# Fitting a minibinder to the aromatic face of dihydrodipicolinate reductase

The surface covered by this binder was a stretch of β-sheet bordered by loops, rich in aromatic side chains and edged with charged ones. It belonged to dihydrodipicolinate reductase from Alphaproteobacteria, and the binder was a 66-residue protein with three helices. All structures and outcomes here were computed rather than measured, with each variant judged by how its predicted interface scored.

Target: MIRVISSLLIGCAASMASAEEKLLSSADIETLFQGATIKGLHYGVETRQYFSTSGLTLWIKEGDATPSEARYKIEDDQYCSSWTGLWAEEEYGCFSVAQDADQGLYYFLSDGFRAPFVLNDGFDLSFD

Starting binder: QKKGDLSESEFRSMFNKAVSLYRGGKDEEAAKILKKLVRKLKNSSNERQKSELRFFISGSPKFKVQ

Computed backbone of the complex, before any changes:
Amino acid sequence: MIRVISSLLIGCAASMASAEEKLLSSADIETLFQGATIKGLHYGVETRQYFSTSGLTLWIKEGDATPSEARYKIEDDQYCSSWTGLWAEEEYGCFSVAQDADQGLYYFLSDGFRAPFVLNDGFDLSFD
Amino acid sequence: QKKGDLSESEFRSMFNKAVSLYRGGKDEEAAKILKKLVRKLKNSSNERQKSELRFFISGSPKFKVQ
């Protein structure tokens, strides 16, 4: 069971982790994602995302027939992917990453919003 | 809040409907609402609404916005 913890949304540094979270550096994120698959939950939907060592990422949600492909980079203590941003002129969308070692969870973070995930080594886009 | 910006209730209604459709596997219907929200928020001063929409869409590659 993934525990949802409400973040304070008042105008302090929105990327600041709660007392139970540690923000990861670029080096930490690179190590974490190198050839790994994450198993996540995004707005109640189970997801899988693989990160190749060559900068390719494959994403799929439960029920999809085929994964979506993009390029990714780790930069300025963020994970960024080449899925278009919200506005057409943006090329990359970026997230901070936090670790809650006590819960064994990680989170993608942006402006106080968060989505939880766990890691497996290697390639595994299955939902079984 | 500026004239022409979405009220919080209007934003919440549209956004929650899109999320509900996404959770139900109705990706095309969700995308229609999300495209409307992108258009309505493009020049909005409401940074919180823009951030919430951005977070949802950026984490869901099936909703590319051109």

The binder's first helix lay against target Tyr43 and Val45, and its second reached target Lys61, Leu86 and Trp87. The third crossed the sheet near target His42, Phe95 and Phe113, and the tail rested on target Trp59. Each variant was built on the best design so far, called the incumbent.

## The third helix on the sheet

The first substitution, Phe56→Val, replaced a ring that lay against target His42 and Tyr43 while its backbone hydrogen-bonded to His42. Predicted affinity was lower. Valine kept only the Tyr43 contact, which suggested that it was too short to span both residues.

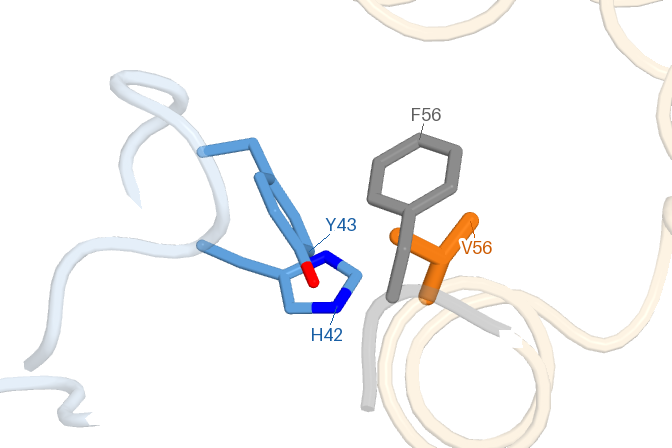
Phe56→Val beside target His42 and Tyr43, with the old side chain in gray, the new one in orange and target residues in blue. Each close-up shows one of several predicted models, with close polar atoms joined by dashes; only those that persist from model to model count as bonds in the text.

Ser51→Tyr + Ile57→Met changed residues that touched target Asp111 and Leu86, respectively. This variant was far inferior by the score and could not be placed reliably on the target. Tyrosine may have been too bulky beside Asp111, but either substitution could have been responsible.

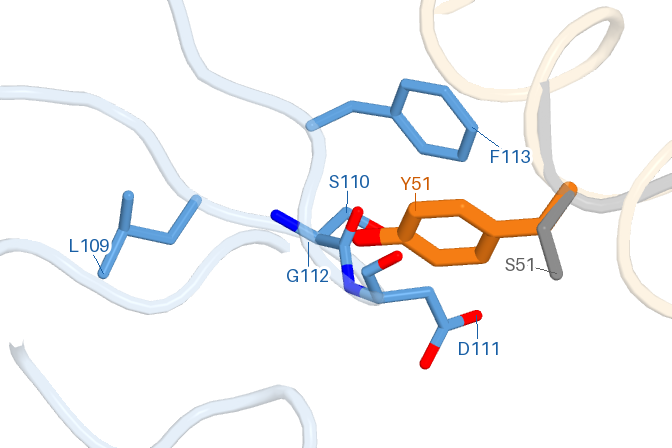
Ser51→Tyr laid onto the incumbent's pose, near target Ser110, Asp111 and Phe113.

In Phe56→Trp + Ile57→Phe, both the ring against target His42 and Tyr43 and its neighbor on target Leu86 were enlarged. The predicted effect was strongly negative. No dependable binding arrangement emerged, perhaps because the helix had no room for the combined bulk.

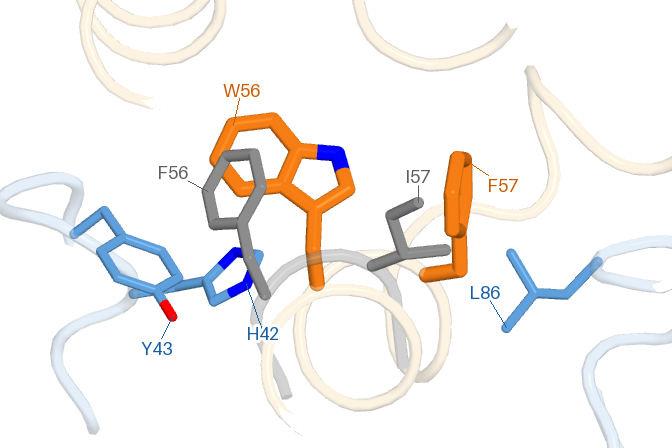
Phe56→Trp + Ile57→Phe with target His42, Tyr43 and Leu86.

Ser51→Ala + Phe63→Tyr removed a hydroxyl beside target Asp111 and added one to a tail residue that had no lasting contact with the target. Predicted affinity was higher, and both substitutions entered the incumbent. Ala51 touched target Asp111 and Phe113, and binder Tyr22 gained a hydrogen bond to the backbone of target His42. Tyr63 still had no regular partner, and this variant alone could not show which substitution helped.

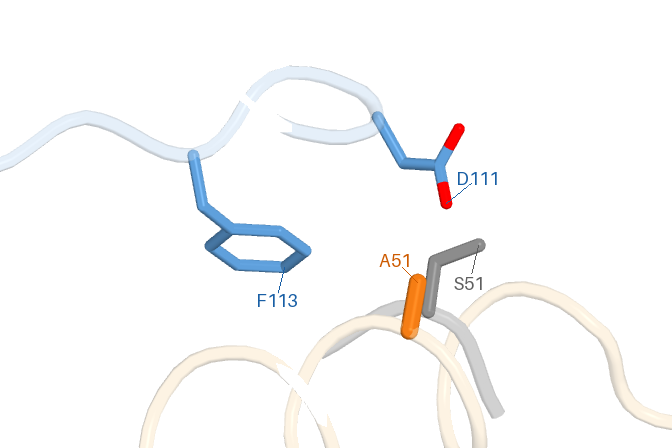
Ser51→Ala next to target Asp111 and Phe113.

## The flanking helices and the tail

Next came Gly25→Tyr + Val38→Leu, where the glycine had grazed target Lys61 and the valine had rested on target Trp87. The score was essentially unchanged, so the incumbent stayed. Tyr25 reached target Glu62, while Leu38 touched target Leu86 and Trp87 and made a backbone hydrogen bond to the latter. Why these extra contacts brought no gain was unclear.

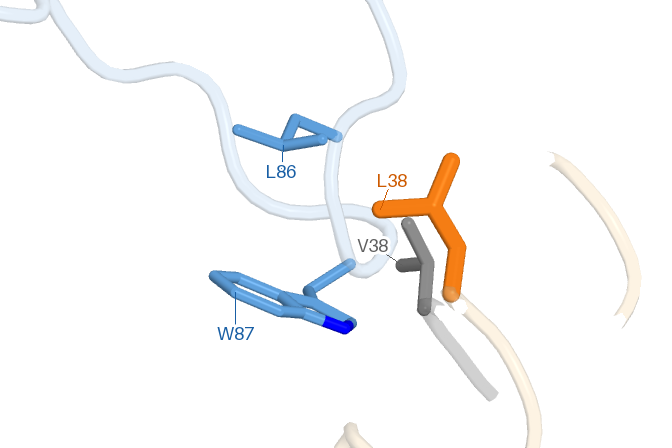
Val38→Leu beside target Leu86 and Trp87.

Tyr22→Asn + Val65→Phe altered two distant sites. The tyrosine had lain against target His42, Val45 and Lys61 and bonded to the His42 backbone, whereas the valine had only brushed target Leu86. Predicted affinity was much lower. The binder adopted a different pose in which neither new residue held on to the target. Losing the tyrosine's broad contact was a plausible cause, though it was not tested alone.

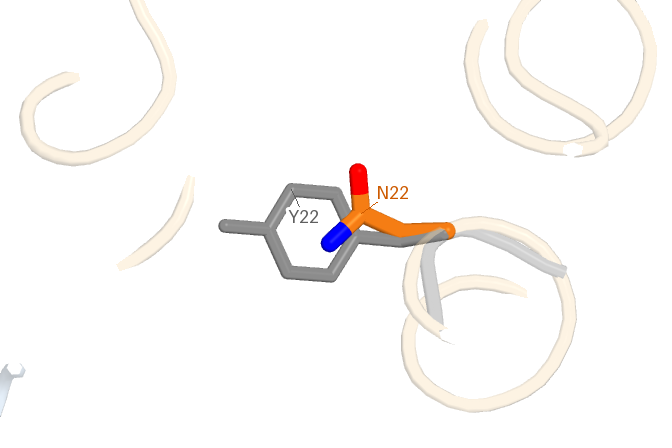
Tyr22→Asn with the incumbent laid onto the variant's pose and no target residue near enough to draw.

## The aromatic center

Gly59→Val added a side chain where the binder's backbone hydrogen-bonded to target Trp59. By the score, the result was far inferior, and its position on the target was uncertain. Valine branches right next to the backbone, a shape that probably fitted poorly at this closely packed helix end.

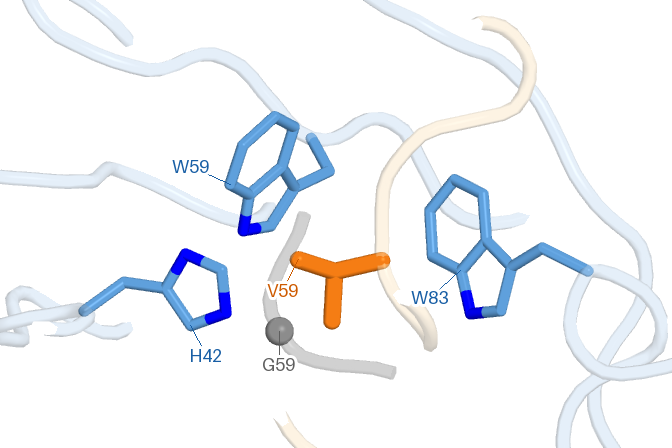
Gly59→Val among target His42, Trp59 and Trp83.

Phe55→Gln replaced a ring nestled among target His42, Tyr43, Phe95, Ser110, Phe113, Arg114 and Ala115. The predicted effect was negative. Of those partners, glutamine retained only Phe113, presumably because a flexible polar chain could not fill a largely aromatic pocket as the ring had.

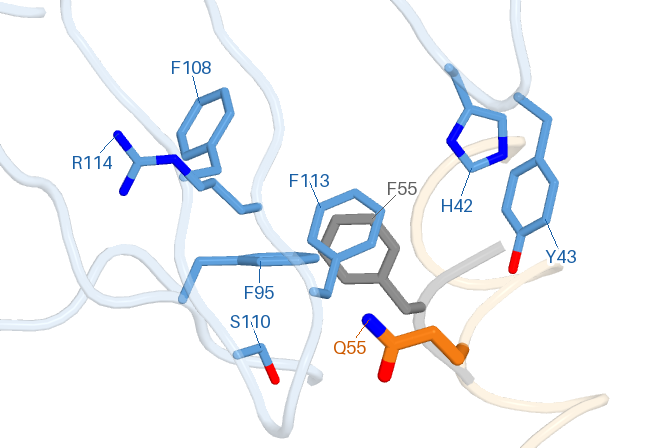
Phe55→Gln with surrounding target residues, including His42, Tyr43, Phe95 and Phe113.

Ser58→Gly + Gly59→Leu removed a side chain that touched target Thr84 and Phe95 and added one at the backbone link to target Trp59. Predicted affinity stayed about level, and neither substitution was kept. Gly58 made only glancing contacts, while Leu59 preserved the hydrogen bond and reached target His42, Phe95 and Phe108. Leucine may have fitted where valine had not because it branches farther out, or because the neighboring glycine made room.

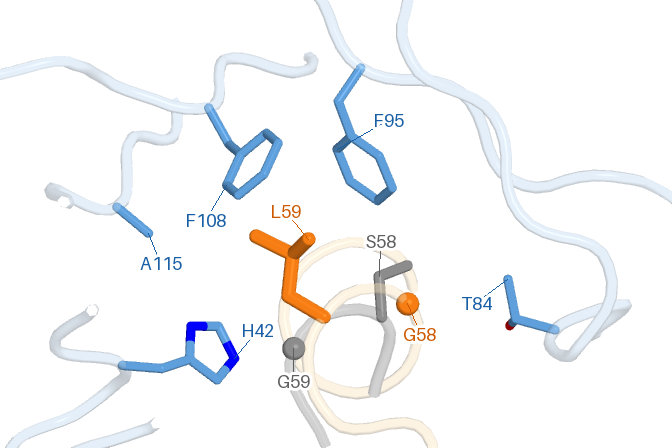
Ser58→Gly + Gly59→Leu near target His42, Thr84, Phe95 and Phe108.

With Phe55→Arg + Ser58→Ala, the changes fell on the pocket ring and on the serine against target Thr84 and Phe95. The pair proved inferior by the score. Arg55 touched target Ser110 and Phe113 and bonded to the backbone of Asp111, but left the rest of the pocket. Ala58 met target Trp83, Gly93 and Phe95 and formed a backbone hydrogen bond to Ser81. These new contacts apparently did not make up for the lost aromatic packing.

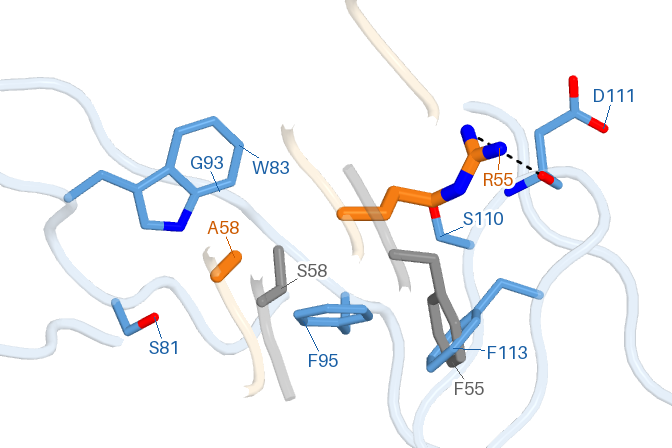
Phe55→Arg + Ser58→Ala with target Ser81, Trp83, Phe95, Asp111 and Phe113.

## The polar rim and the pocket within it

Asp27→Ser + Glu52→Asp changed two acidic residues. Binder Asp27 had formed a salt bridge with target Lys61, close to the like-charged target Asp64, and binder Glu52 had leaned on target Phe113. The predicted effect was large and negative, with no trustworthy placement of the binder. Losing the salt bridge, shortening the reach toward Phe113, or both could have explained it.

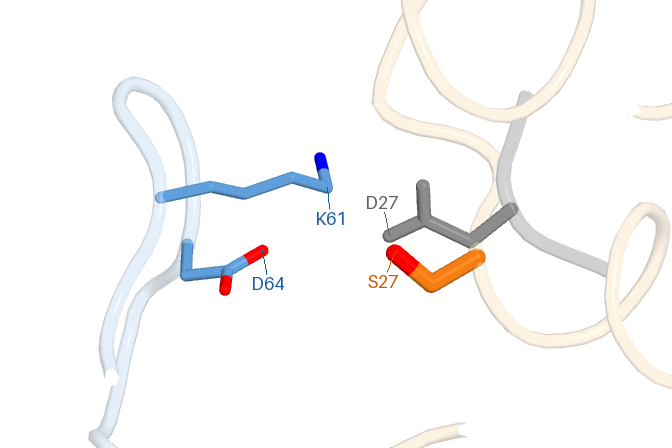
Asp27→Ser near target Lys61 and Asp64.

In the tail, Lys64→Gly removed a side chain that lay along target Ser82 and Trp83 and hydrogen-bonded to the Ser82 backbone. Predicted affinity came out far lower. Glycine made no lasting contact, binder Tyr22 lost its hydrogen bond, and binder Phe55 lost touch with target Ser110 and Arg114. A looser tail may have unsettled the wider interface.

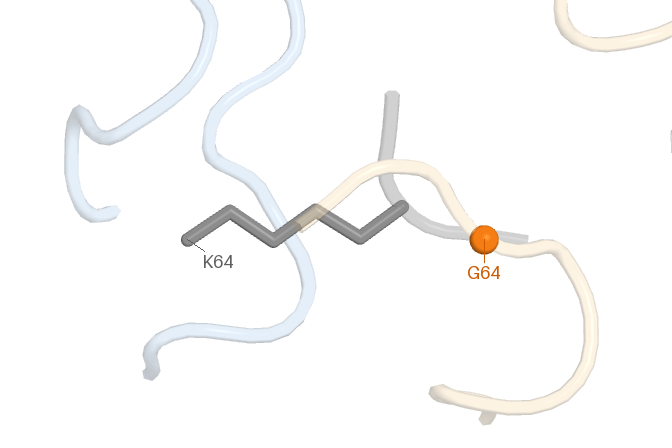
Lys64→Gly with the incumbent overlaid on the variant's pose and no target residue within drawing range.

Lys50→Leu + Phe55→Tyr exchanged a residue resting on target Trp87 and added a hydroxyl to the pocket ring. The score rated this variant inferior. Leu50 still touched Trp87, while Tyr55 kept most of the pocket and gained a backbone hydrogen bond to target His42, but lost Ser110 and Arg114. The hydroxyl may have shifted the ring, although a cost from the leucine could not be excluded.

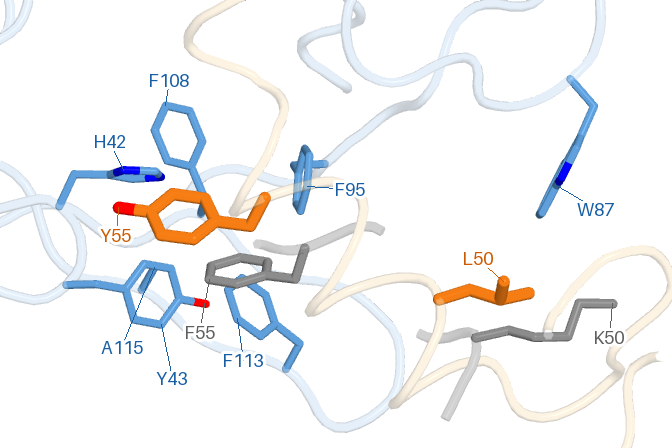
Lys50→Leu + Phe55→Tyr with target His42, Tyr43, Trp87, Phe95 and Phe113.

Asp27→Asn + Leu41→Phe neutralized the salt-bridge partner of target Lys61 and enlarged a residue that skimmed target Trp87. Predicted affinity was much lower, and the model found no convincing complex. The missing charge was again a suspect, but the larger ring could also have disturbed the binder's own packing.

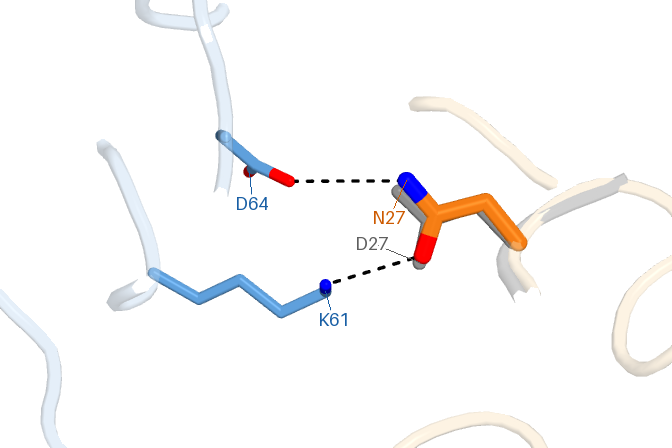
Asp27→Asn beside target Lys61 and Asp64.

Leu41→Met + Phe55→Val altered the same light contact with target Trp87, together with the ring in the pocket. The variant was far inferior by the score, and its contacts could not be assigned reliably. Valine probably left much of the pocket empty, though the methionine's share was unknown.

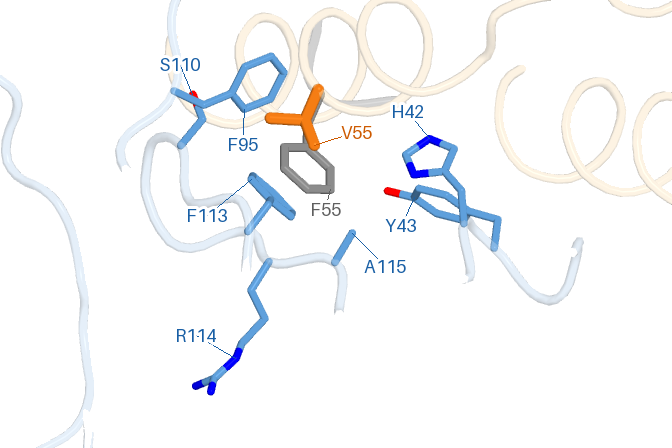
Phe55→Val laid onto the incumbent's pose, among target His42, Tyr43, Phe95 and Phe113.

## The two ends of the third helix

Ala51→Ser restored the original residue where alanine had touched target Asp111 and Phe113. The predicted effect was positive, and this variant became the incumbent. Serine now hydrogen-bonded to Asp111, a likely advantage of a small hydroxyl beside a carboxylate. With Phe63→Tyr left as the only difference from the start, the earlier gain could be traced to that tyrosine, although no direct contact explained it.

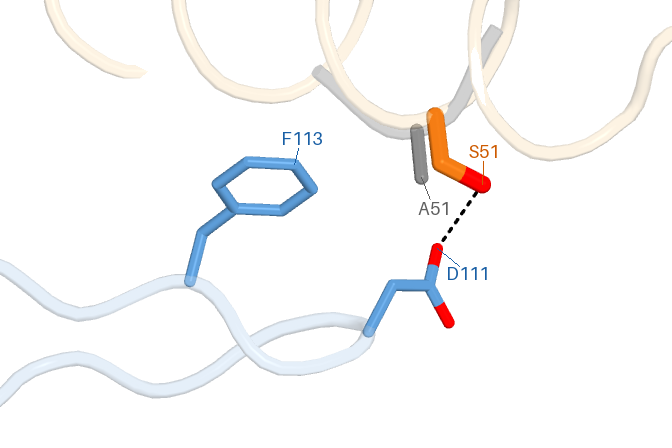
Ala51→Ser next to target Asp111 and Phe113.

Gly4→Tyr + Ser60→Ala paired a position that had no regular target contact with one lying on target Trp59. The predicted effect was neutral, and the incumbent was retained. Tyr4 found no stable partner and Ala60 stayed on Trp59, suggesting that this contact did not need the hydroxyl.

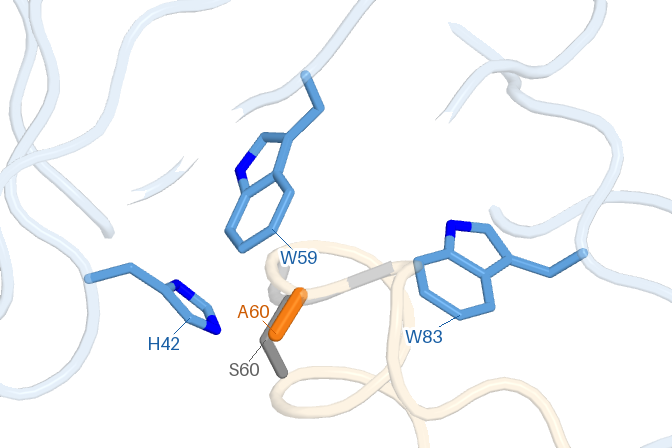
Ser60→Ala with target His42, Trp59 and Trp83.

Ser58→Gly + Ser60→Ala trimmed the serines touching target Phe95 and Trp59, respectively. This variant was superior by the score and replaced the incumbent. Gly58 only brushed target Thr84 and Phe95, and Ala60 remained on Trp59. Shedding hydroxyls may have suited this aromatic patch, but the contacts gave no clear explanation. Each substitution had also appeared in a neutral pair, so neither could take the credit alone.

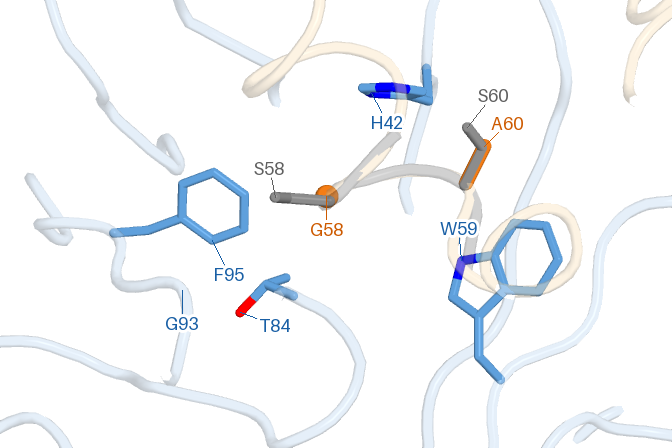
Ser58→Gly + Ser60→Ala near target His42, Trp59, Thr84 and Phe95.

## The interface as a whole

The best design carried Ser58→Gly + Ser60→Ala + Phe63→Tyr. Its predicted affinity was far higher than that of the starting binder, and its interface was modelled with confidence.

Final binder: QKKGDLSESEFRSMFNKAVSLYRGGKDEEAAKILKKLVRKLKNSSNERQKSELRFFIGGAPKYKVQ

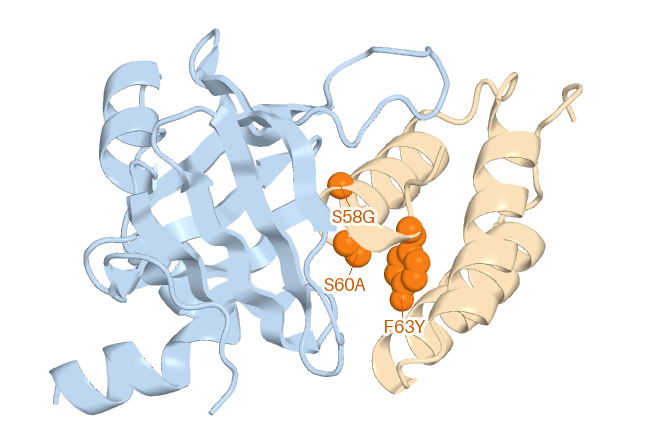
The whole final complex, with the target in pale blue, the binder in pale orange and side chains that differ from the start as orange spheres.

The predictions favored phenylalanine at binder position 55, filling the pocket around target Phe95 and Phe113, and another at 56, spanning target His42 and Tyr43. Paired substitutions suggested, less firmly, keeping binder Tyr22 against target His42 and Val45, binder Asp27 opposite target Lys61, and binder Ile57 on target Leu86.

Around these anchors, the best design used small residues: serine at 51 to bond with target Asp111, glycine at 58 together with alanine at 60, and glycine at 59 for the backbone link to target Trp59. In the binder's tail, the predictions preferred tyrosine to phenylalanine at 63 and lysine to glycine at 64, though neither was a steady contact in the final complex.

The changes to avoid, by these predictions, were replacing either central phenylalanine, putting valine at 59, stripping the side chain from 64 and probably removing the charge at 27. Added bulk was neutral at best in the variants that carried much larger side chains, even when it made new contacts with the target.